User: The target is the antitoxin Xre/MbcA/ParS toxin-binding domain-containing protein from Chitinimonas, possibly just one domain: MDESNHEEALTLPLLAYAAKVLGSEDKARAWLESHNAVLGGKPVDVAAGVDGESRVRAVLLKIEHGMSV

The starting binder is an antibody Fv: VH: EVKLVESGGGLVKPGGSLKLSCAASGFTFSDYDMSWVRQSPEKRLEWVAEVHYSGKYTYYPDTVTGRFTISRDNAKNILYLEMSSLRSEDTAMYYCTRDLIQLGVPVALEYWGQGTLVTVSA VL: DILLTQSPASLSASVGETVTITCRASENIKKRLAWYQQKQGKSPQLLVYNADNLAEGVPSRFSGSGSDTQFSLKINTLQPEDFGTYYCQHASGSIRTFGGGTKLEIK

Computed backbone of the complex, before any changes:
């Protein structure tokens, strides 16, 4: 797996990065526990899988930069 | 077809309480975040509550915090709004709405019911 | 809270004209803006989300544009059924702020 692309964008723990992107820790927890169609499951569950955290961070990066489909 | 039907509106005195209901059909209710929006007699729209699809997270603006409680019964497909300490400025048409979510972020209120009228008058 | 200022507050136009309604946000909201139409005596209906995406079933004569703080809704070749009130809305986190509305009347 190529992990170098994530180092340039993210240095924060996942919850802290989600809170930065979504505006609060409460919103971050709600987001992490909600079914996400792009991820095919809850981000909290996806993140526990192999390479799952990088997939979750990629969605947060899309949200941060304006939600292009 | 998505259908949202509000009920429970009526006339109450200031300081009174009401509980609104919204019956949902035509979709898997427990998959969707839901909101209440009100429209004043002056036609101004105000969002007043949101509840996560699980029922676990709720959100309110300062204008109603501590007085309004949103809840849901996913077994019965019903959304609720409990209103207390009602004031004349709470007089409005109350709409049940279903959130449009993209990438897990709300982007719009996709479906609206017909509304139920709440009048708070001395 | 984010303030949304719509202009004009009211607008008179004839069938067949093209009209533009604007919405200004008090801070940068990127593309997190929706537009709604409310016909007399009806509930609002979604027209546009993410500033420029048409909702399902909305005629192509409607278009949204803008980003950051300045947004527009354009209605080409106005039809009789387009008269009513138009609202912009910002959706972010737990706060949903609406503009004051633009009433579109037949001239």
């Amino acid at each position: 797996m190529d992990e170098s692309n994530h180092e340039e964008a993210l240095t924060l723990p996942l919850l802290a990065y989600a809170a930065k992107v979504l505006g609060s820790e409460d919103k971050a927890r709600a987001w992490l526990e909600s079914h996400n169609a792009v991820l095919g499951g809850k981000p909290v569950d996806v993140a526990a899988g192999v390479d799952g955290e990088s997939r979750v961070r990629a969605v947060l990066l899309k949200i941060e930069h304006g939600m292009s489909v | 077809e998505v259908k949202l039907v509000e009920s429970g509106g009526g006339l109450v005195k200031p300081g009174g309480s009401l509980k609104l209901s919204c019956a949902a059909s035509g979709f898997t209710f427990s998959d969707y975040d839901m909101s209440w929006v009100r429209q004043s007699p002056e036609k101004r729209l105000e969002w007043v509550a949101e509840v996560h699809y699980s029922g676990k997270y709720t959100y309110y603006p300062d204008t109603v915090t501590g007085r309004f409680t949103i809840s849901r019964d996913n077994a019965k497909n019903i959304l609720y709004l409990e209103m207390s300490s009602l004031r004349s400025e709470d007089t409005a048409m109350y709409y049940c709405t279903r959130d449009l979510i993209q990438l897990g972020v709300p982007v719009a209120l996709e479906y609206w019911g017909q509304g139920t009228l709440v009048t708070v008058s001395a | 809270d984010i303030l949304l200022t719509q202009s004009p507050a009211s607008l008179s136009a004839s069938v067949g004209e093209t009209v533009t309604i604007t919405c200004r946000a008090s801070e940068n909201i990127k593309k997190r803006l929706a537009w709604y139409q409310q016909k007399q005596g009806k509930s609002p209906q979604l027209l546009v989300y993410n500033a420029d995406n048409l909702a399902e079933g909305v005629p192509s004569r409607f278009s949204g544009s803008g980003s950051d703080t300045q947004f527009s809704l354009k209605i080409n070749t106005l039809q009789p059924e387009d008269f009513g009130t138009y609202y912009c809305q910002h959706a972010s986190g737990s706060i949903r702020t609406f503009g004051g509305g633009t009433k579109l009347e037949i001239k």

Where do they meet?

Advisor: The site spans target helices and loops. Numbering sequentially along each chain, heavy-chain CDR-H2 lies along target Lys27 to His35, while CDR-H3 reaches target Trp31 and a hydrophobic patch around Val38, Val59 and Ile63. Light-chain Lys30 hydrogen-bonds to the backbone of target Glu64. All structures and binding outcomes here are computed, not measured.

User: Does heavy-chain Tyr59 to Lys weaken or strengthen the grip?

Advisor: It weakens the predicted grip, so the starting design remains the baseline. The CDR-H2 tyrosine rests against target Lys27. The mutant cannot be placed reliably, so repulsion between the lysines is only a possible explanation.

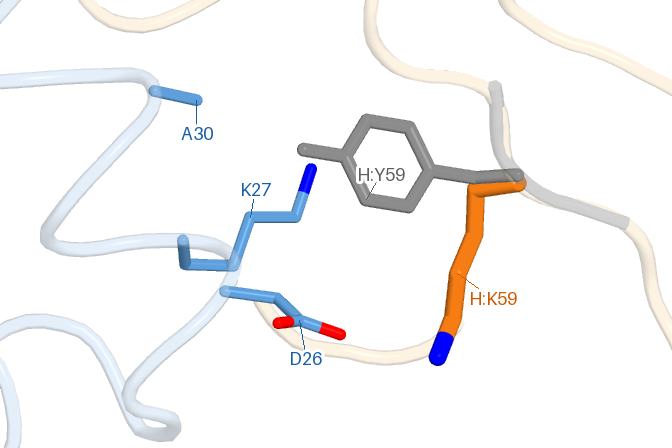
Heavy-chain Tyr59 to Lys is overlaid on the earlier pose, with the old side chain gray, the new orange, and target Asp26, Lys27 and Ala30 blue. Only one of the repeated predictions is pictured each time, with dashes for its possible hydrogen bonds; some don't hold up in repeat predictions, and the text doesn't count them.

User: Would heavy-chain Lys56 to Gln with light-chain Ser94 to Pro tighten or loosen the grip?

Advisor: Neither, by prediction, and the baseline stays. Heavy-chain Gln56 gives up a salt bridge to target Glu33. In CDR-L3, serine grazes target Lys27 whereas proline meets Gly23, and heavy-chain Val105 gains contact with target Leu22. Losses and gains may cancel.

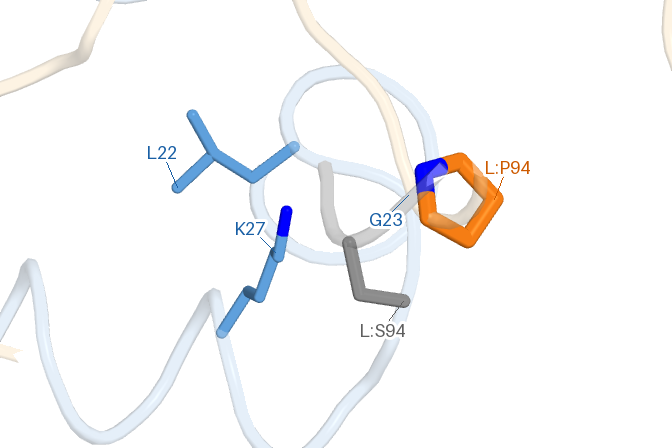
Light-chain Ser94 to Pro is shown near target Leu22, Gly23 and Lys27, with the old binder overlaid on the new pose.

User: How does heavy-chain Gly104 to Pro with heavy-chain Val105 to Trp change affinity?

Advisor: It lowers predicted affinity sharply. In the baseline's CDR-H3, the glycine skims target Trp31 and Asn36, and the valine sits against Ile63. The mutant has no trustworthy pose; proline may distort the loop, or tryptophan may be too large.

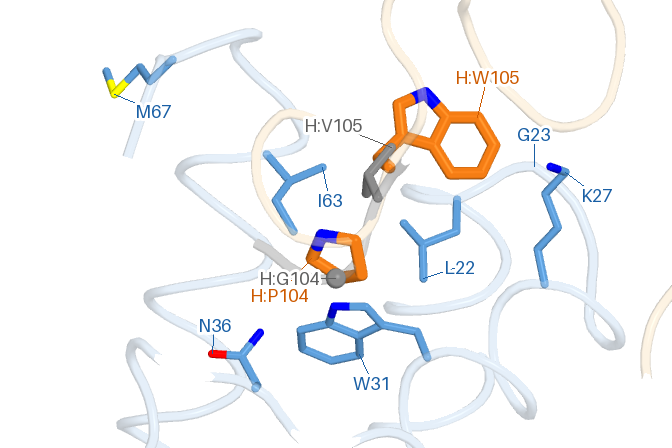
Heavy-chain Gly104 to Pro and Val105 to Trp appear with target Leu22, Trp31, Asn36 and Ile63.

User: If the binder carried light-chain Ser92 to Phe, would binding get stronger?

Advisor: Yes, much stronger in the prediction, and this mutant becomes the baseline. The CDR-L3 serine has no lasting contact, whereas phenylalanine covers target Leu22 and Gly23. Target Leu22 also gains a backbone hydrogen bond with light-chain Gly93 and contact with heavy-chain Val105, while light-chain Lys30 forms a salt bridge to target Glu64. Burying a nonpolar group plausibly settles the surrounding loops.

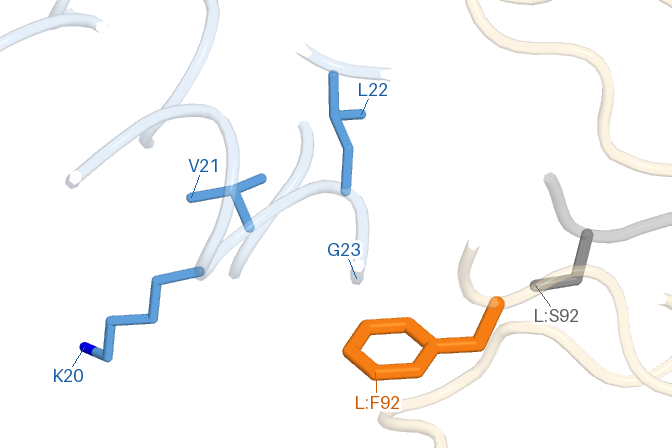
Light-chain Ser92 to Phe appears beside target Lys20 through Gly23.

User: Say whether light-chain Asn53 to Asp with light-chain Ser94 to Trp hurts or helps binding.

Advisor: It hurts predicted binding badly. Neither side chain at light-chain 53, in CDR-L2, holds a contact. Tryptophan replaces serine's hydrogen bonds to target Ser24 and Asp26 with contact against Lys27. The light-chain Phe92 packing and Lys30 salt bridge also vanish, suggesting that the bulk displaces its neighbours, though the added charge could contribute.

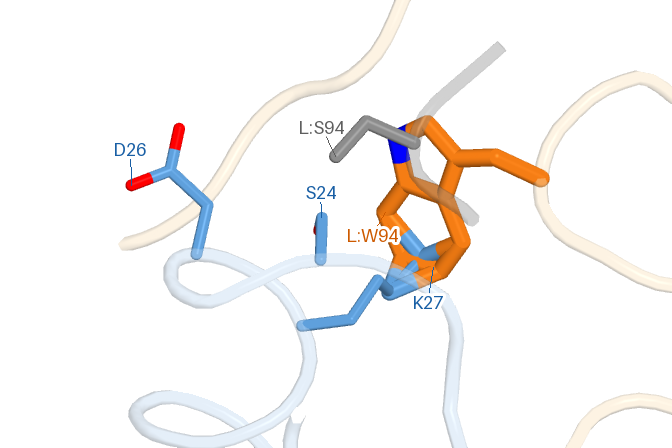
Light-chain Ser94 to Trp is drawn with target Ser24, Asp26 and Lys27.

User: Does heavy-chain Tyr53 to Leu with light-chain Phe92 to Met weaken or strengthen the grip?

Advisor: It greatly weakens the modelled grip. The CDR-H2 tyrosine leans on target Ser34 and hydrogen-bonds to the His35 backbone; leucine only brushes Ser34. Methionine leaves target Leu22 and Gly23, and the light-chain Gly93 hydrogen bond and Lys30 salt bridge go too. Extra packing by heavy-chain His52 and Tyr57 does not compensate.

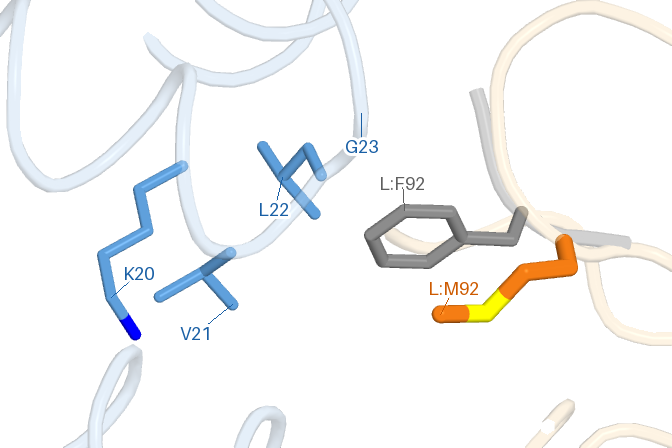
Light-chain Phe92 to Met appears beside target Lys20 through Gly23.

User: Would heavy-chain Gly104 to Asn with light-chain Phe92 to His tighten or loosen the grip?

Advisor: Loosen it, according to the prediction. Asparagine hydrogen-bonds to the target His35 backbone and meets Asn36, but heavy-chain Leu103 loses its backbone hydrogen bond to target Asn36. Histidine keeps target Gly23 and loses Leu22. Its polarity may suit that surface less well, although neither mutation is isolated.

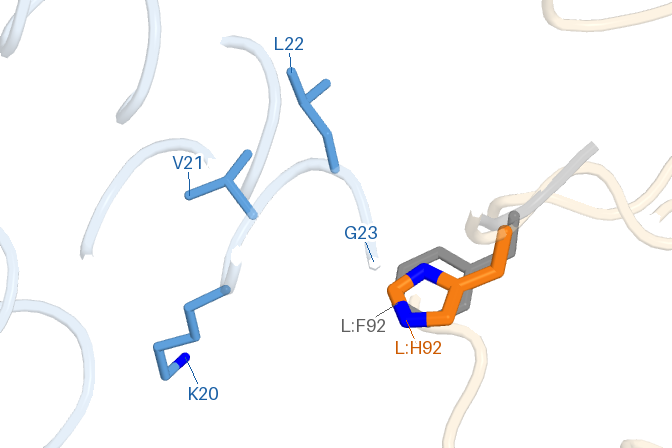
Light-chain Phe92 to His is shown with target Lys20 through Gly23.

User: How does heavy-chain Tyr59 to His with light-chain Arg32 to Tyr change affinity?

Advisor: Computed affinity falls steeply. Histidine retains contact with target Lys27 but loses Asp26. In CDR-L1, arginine skims target Val21, Leu22 and Ile63, while the new tyrosine settles on Ile63. These modest shifts do not explain so large a drop.

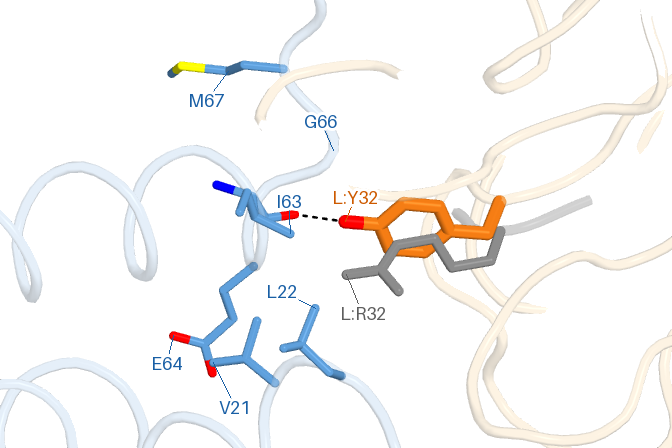
Light-chain Arg32 to Tyr appears near target Val21, Leu22 and Ile63.

User: If the binder carried light-chain Phe92 to Leu, would binding get stronger?

Advisor: No, predicted binding stays about the same, and the baseline keeps phenylalanine. Leucine still covers target Gly23, though its Leu22 contact and the light-chain Lys30 salt bridge are absent. Neither seems essential, so a sizeable nonpolar group seated on target Gly23 may be what matters.

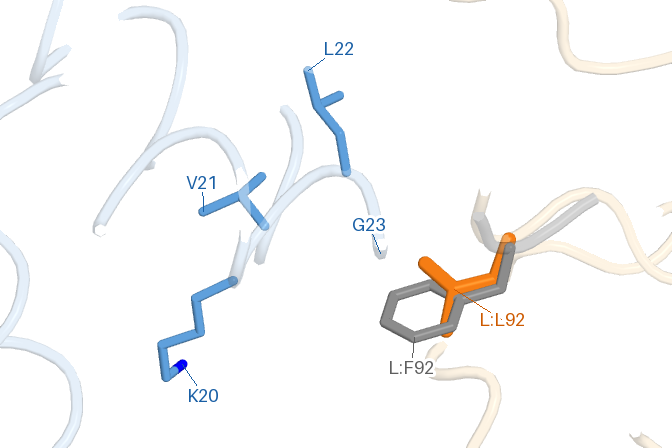
Light-chain Phe92 to Leu is drawn beside target Lys20 through Gly23.

User: Say whether heavy-chain Tyr57 to Val with light-chain Ser94 to Phe hurts or helps binding.

Advisor: It hurts modelled binding severely. The CDR-H2 tyrosine lies on target Ala30 and hydrogen-bonds to Glu33, while the serine bonds to target Ser24 and Asp26. Both replacements lack hydroxyls, a plausible cause, but there is no dependable mutant pose to check.

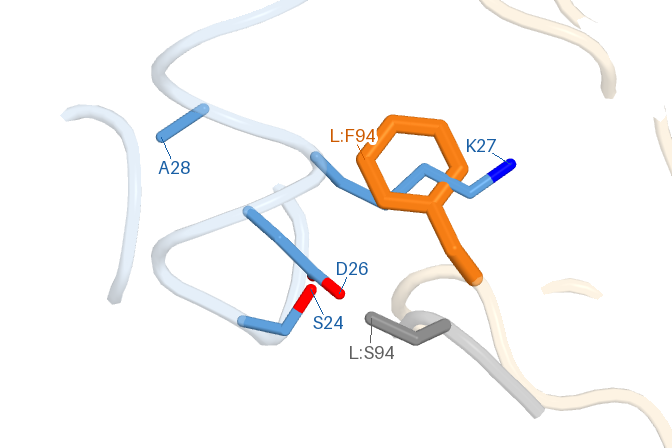
Light-chain Ser94 to Phe is overlaid on the earlier pose near target Ser24, Asp26 and Lys27.

User: Does heavy-chain Tyr53 to Arg with light-chain Ile95 to Val weaken or strengthen the grip?

Advisor: It strengthens the predicted grip, and both mutations enter the baseline. Arginine gives up tyrosine's contacts with target Ser34 and His35, and light-chain 95, in CDR-L3, has no stable contact either way. Light-chain Lys30 gains packing against target Glu64, while heavy-chain Leu103 loses target Lys62. Light-chain Arg96 no longer sits close to target Lys27, perhaps easing repulsion, but the cause remains unclear.

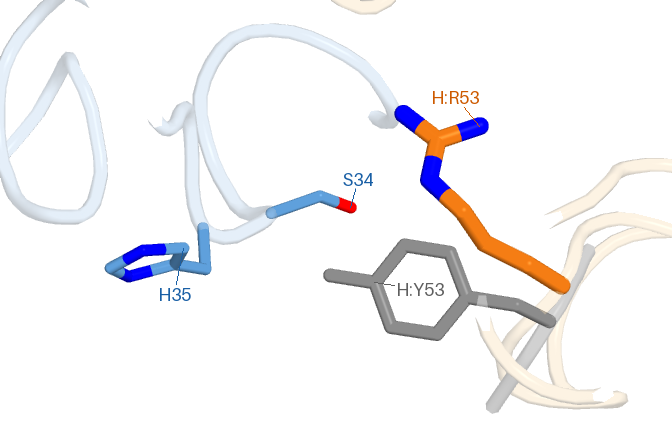
Heavy-chain Tyr53 to Arg appears with target Ser34 and His35.

User: Would heavy-chain Gln102 to Asn with light-chain Arg32 to Phe tighten or loosen the grip?

Advisor: Tighten it, by prediction, and the baseline takes both. In CDR-H3, glutamine has no regular partner, but the shorter asparagine hydrogen-bonds to the backbones of target Met67 and Val69 and touches Ser68. Phenylalanine replaces arginine's glancing contacts with nonpolar packing against target Ile63. Either could supply the gain. Meanwhile, heavy-chain Leu103 trades target Val59 for Lys62, and light-chain Arg96 again approaches target Lys27.

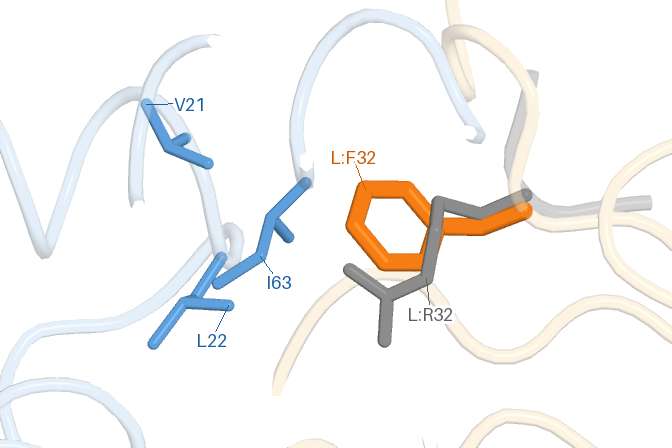
Light-chain Arg32 to Phe is shown near target Val21, Leu22 and Ile63.

User: How does heavy-chain Leu103 to Val with heavy-chain Val105 to Asp change affinity?

Advisor: It lowers expected affinity. Heavy-chain Val103 keeps the backbone hydrogen bonds to target Trp31 and Asn36 but exchanges Lys62 for Val38. Aspartate keeps target Leu22 and loses Ile63, and heavy-chain Asn102 leaves target Ser68. A charge on this hydrophobic surface is probably costly, though shortening the leucine may also matter.

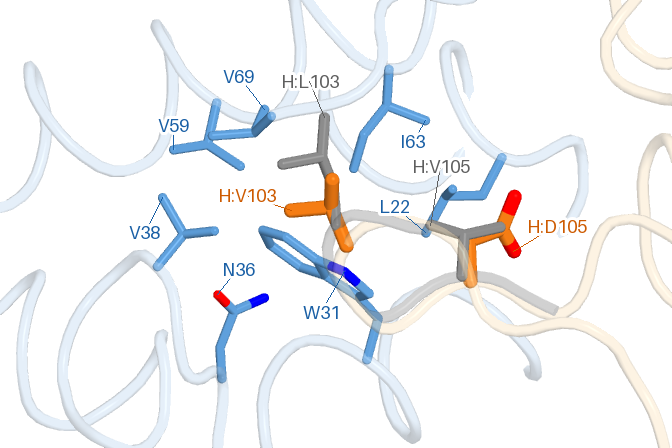
Heavy-chain Leu103 to Val and Val105 to Asp appear among target Leu22, Trp31, Asn36, Val38 and Ile63.

User: If the binder carried heavy-chain Gly104 to Ser, would binding get stronger?

Advisor: No, modelled binding is essentially unchanged, so glycine stays. Where glycine only grazes target Trp31 and Asn36, serine rests on Asn36 and hydrogen-bonds to the His35 backbone. A small side chain seems to fit, but its extra contacts bring no clear benefit.

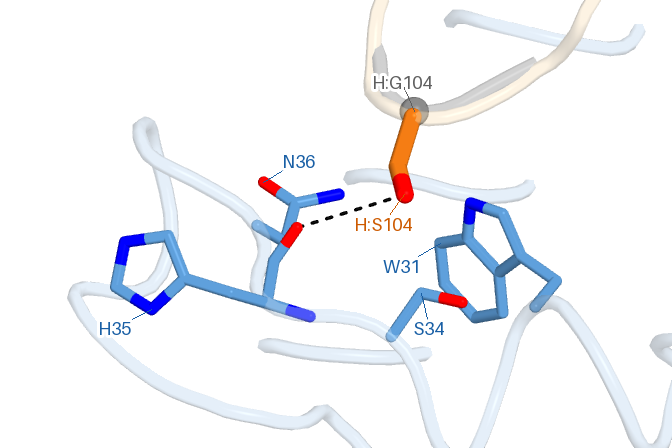
Heavy-chain Gly104 to Ser is drawn with target Trp31, His35 and Asn36.

User: Say whether heavy-chain Leu103 to Glu with light-chain Asn50 to Lys hurts or helps binding.

Advisor: It hurts predicted binding. Glutamate keeps target Trp31 and Ile63 but loses the Asn36 hydrogen bond and the packing against Lys62 and Val69. In CDR-L2, asparagine sits on target Gly66, which lysine merely brushes. Heavy-chain Asn102 also loses target Met67 and Ser68, and light-chain Lys31 loses target His65. A carboxylate likely suits leucine's largely nonpolar niche poorly, though the lysine may share responsibility.

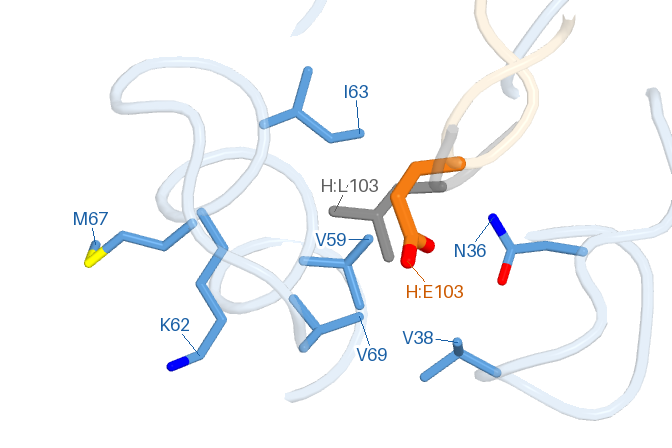
Heavy-chain Leu103 to Glu appears among target Asn36, Lys62, Ile63 and Val69.

User: Does light-chain Lys31 to Trp weaken or strengthen the grip?

Advisor: It weakens the computed grip. This CDR-L1 tryptophan preserves lysine's contacts with target His65 and Gly66 and adds a hydrogen bond to the His65 backbone. However, packing is lost between light-chain Lys30 and target Glu64, and between light-chain Asn50 and target Gly66. The large ring may crowd its neighbours.

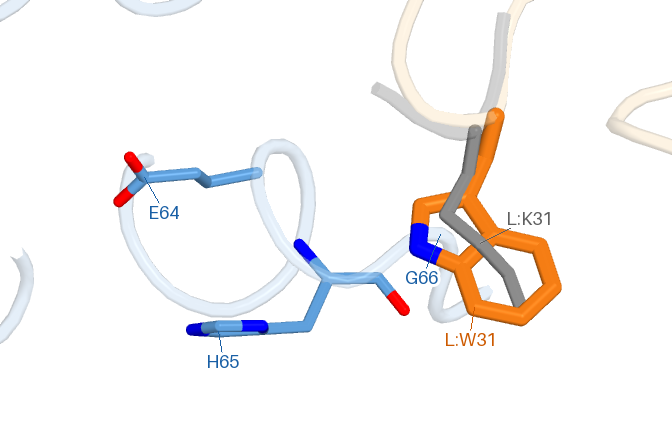
Light-chain Lys31 to Trp is shown beside target Glu64, His65 and Gly66.

User: Would light-chain Ser94 to Asp tighten or loosen the grip?

Advisor: Likely neither, on the prediction, and serine stays. Aspartate keeps the hydrogen bond to target Ser24, but the one to Asp26 gives way to a close pair of negative charges. Heavy-chain Tyr59 loses target Asp26, while heavy-chain Tyr57 gains target Arg29, possibly offsetting the cost.

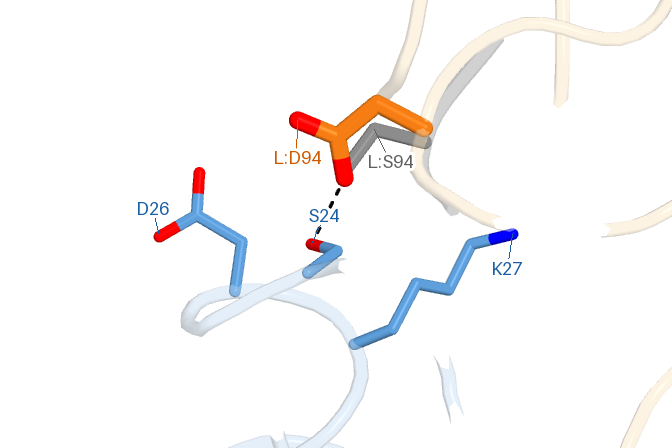
Light-chain Ser94 to Asp appears with target Ser24, Asp26 and Lys27.

User: Which design comes out best overall?

Advisor: The best carries heavy-chain Tyr53 to Arg and Gln102 to Asn, plus light-chain Arg32 to Phe, Ser92 to Phe and Ile95 to Val. Its predicted binding is far better than the starting design's, with a confidently modelled interface.

Its sequence is: VH: EVKLVESGGGLVKPGGSLKLSCAASGFTFSDYDMSWVRQSPEKRLEWVAEVHRSGKYTYYPDTVTGRFTISRDNAKNILYLEMSSLRSEDTAMYYCTRDLINLGVPVALEYWGQGTLVTVSA VL: DILLTQSPASLSASVGETVTITCRASENIKKFLAWYQQKQGKSPQLLVYNADNLAEGVPSRFSGSGSDTQFSLKINTLQPEDFGTYYCQHAFGSVRTFGGGTKLEIK

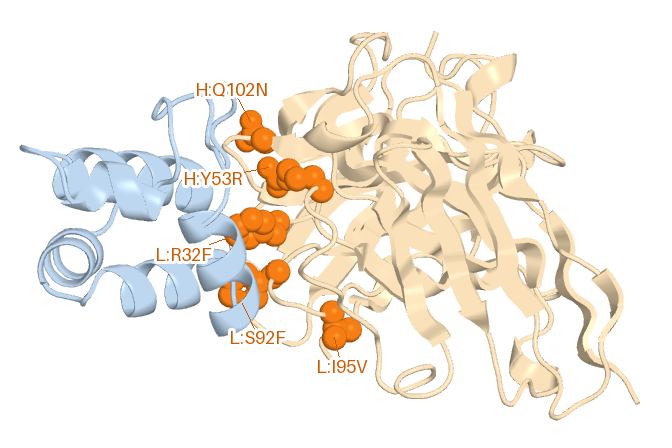
The whole final complex shows the target in pale blue, the binder in pale orange, and side chains that differ from the start as orange spheres.

User: What does this target want from a binder?

Advisor: The predictions favor nonpolar cover over target Leu22, Gly23 and Ile63. The clearest evidence is at light-chain 92, where phenylalanine alone gives a large gain and leucine does about as well. Heavy-chain Leu103 and Val105 and light-chain Phe32 surround target Ile63, although their evidence comes from paired mutations.

Around that core, they favor well-placed hydrogen bonds: heavy-chain Asn102 to the backbone of the target's tail, the heavy-chain Leu103 backbone to target Trp31 and Asn36, and heavy-chain Tyr57 to target Glu33. They also favor tyrosine at heavy-chain 59, against target Lys27, and compact residues at heavy-chain 104 and light-chain 94.

They disfavor lysine at heavy-chain 59 and tryptophan at light-chain 31. Less certainly, because partner mutations could contribute, they disfavor acidic residues at heavy-chain 103 and 105, proline with tryptophan at heavy-chain 104 and 105, and large aromatics at light-chain 94. An added contact alone does not ensure better predicted binding, especially when neighbouring contacts are lost.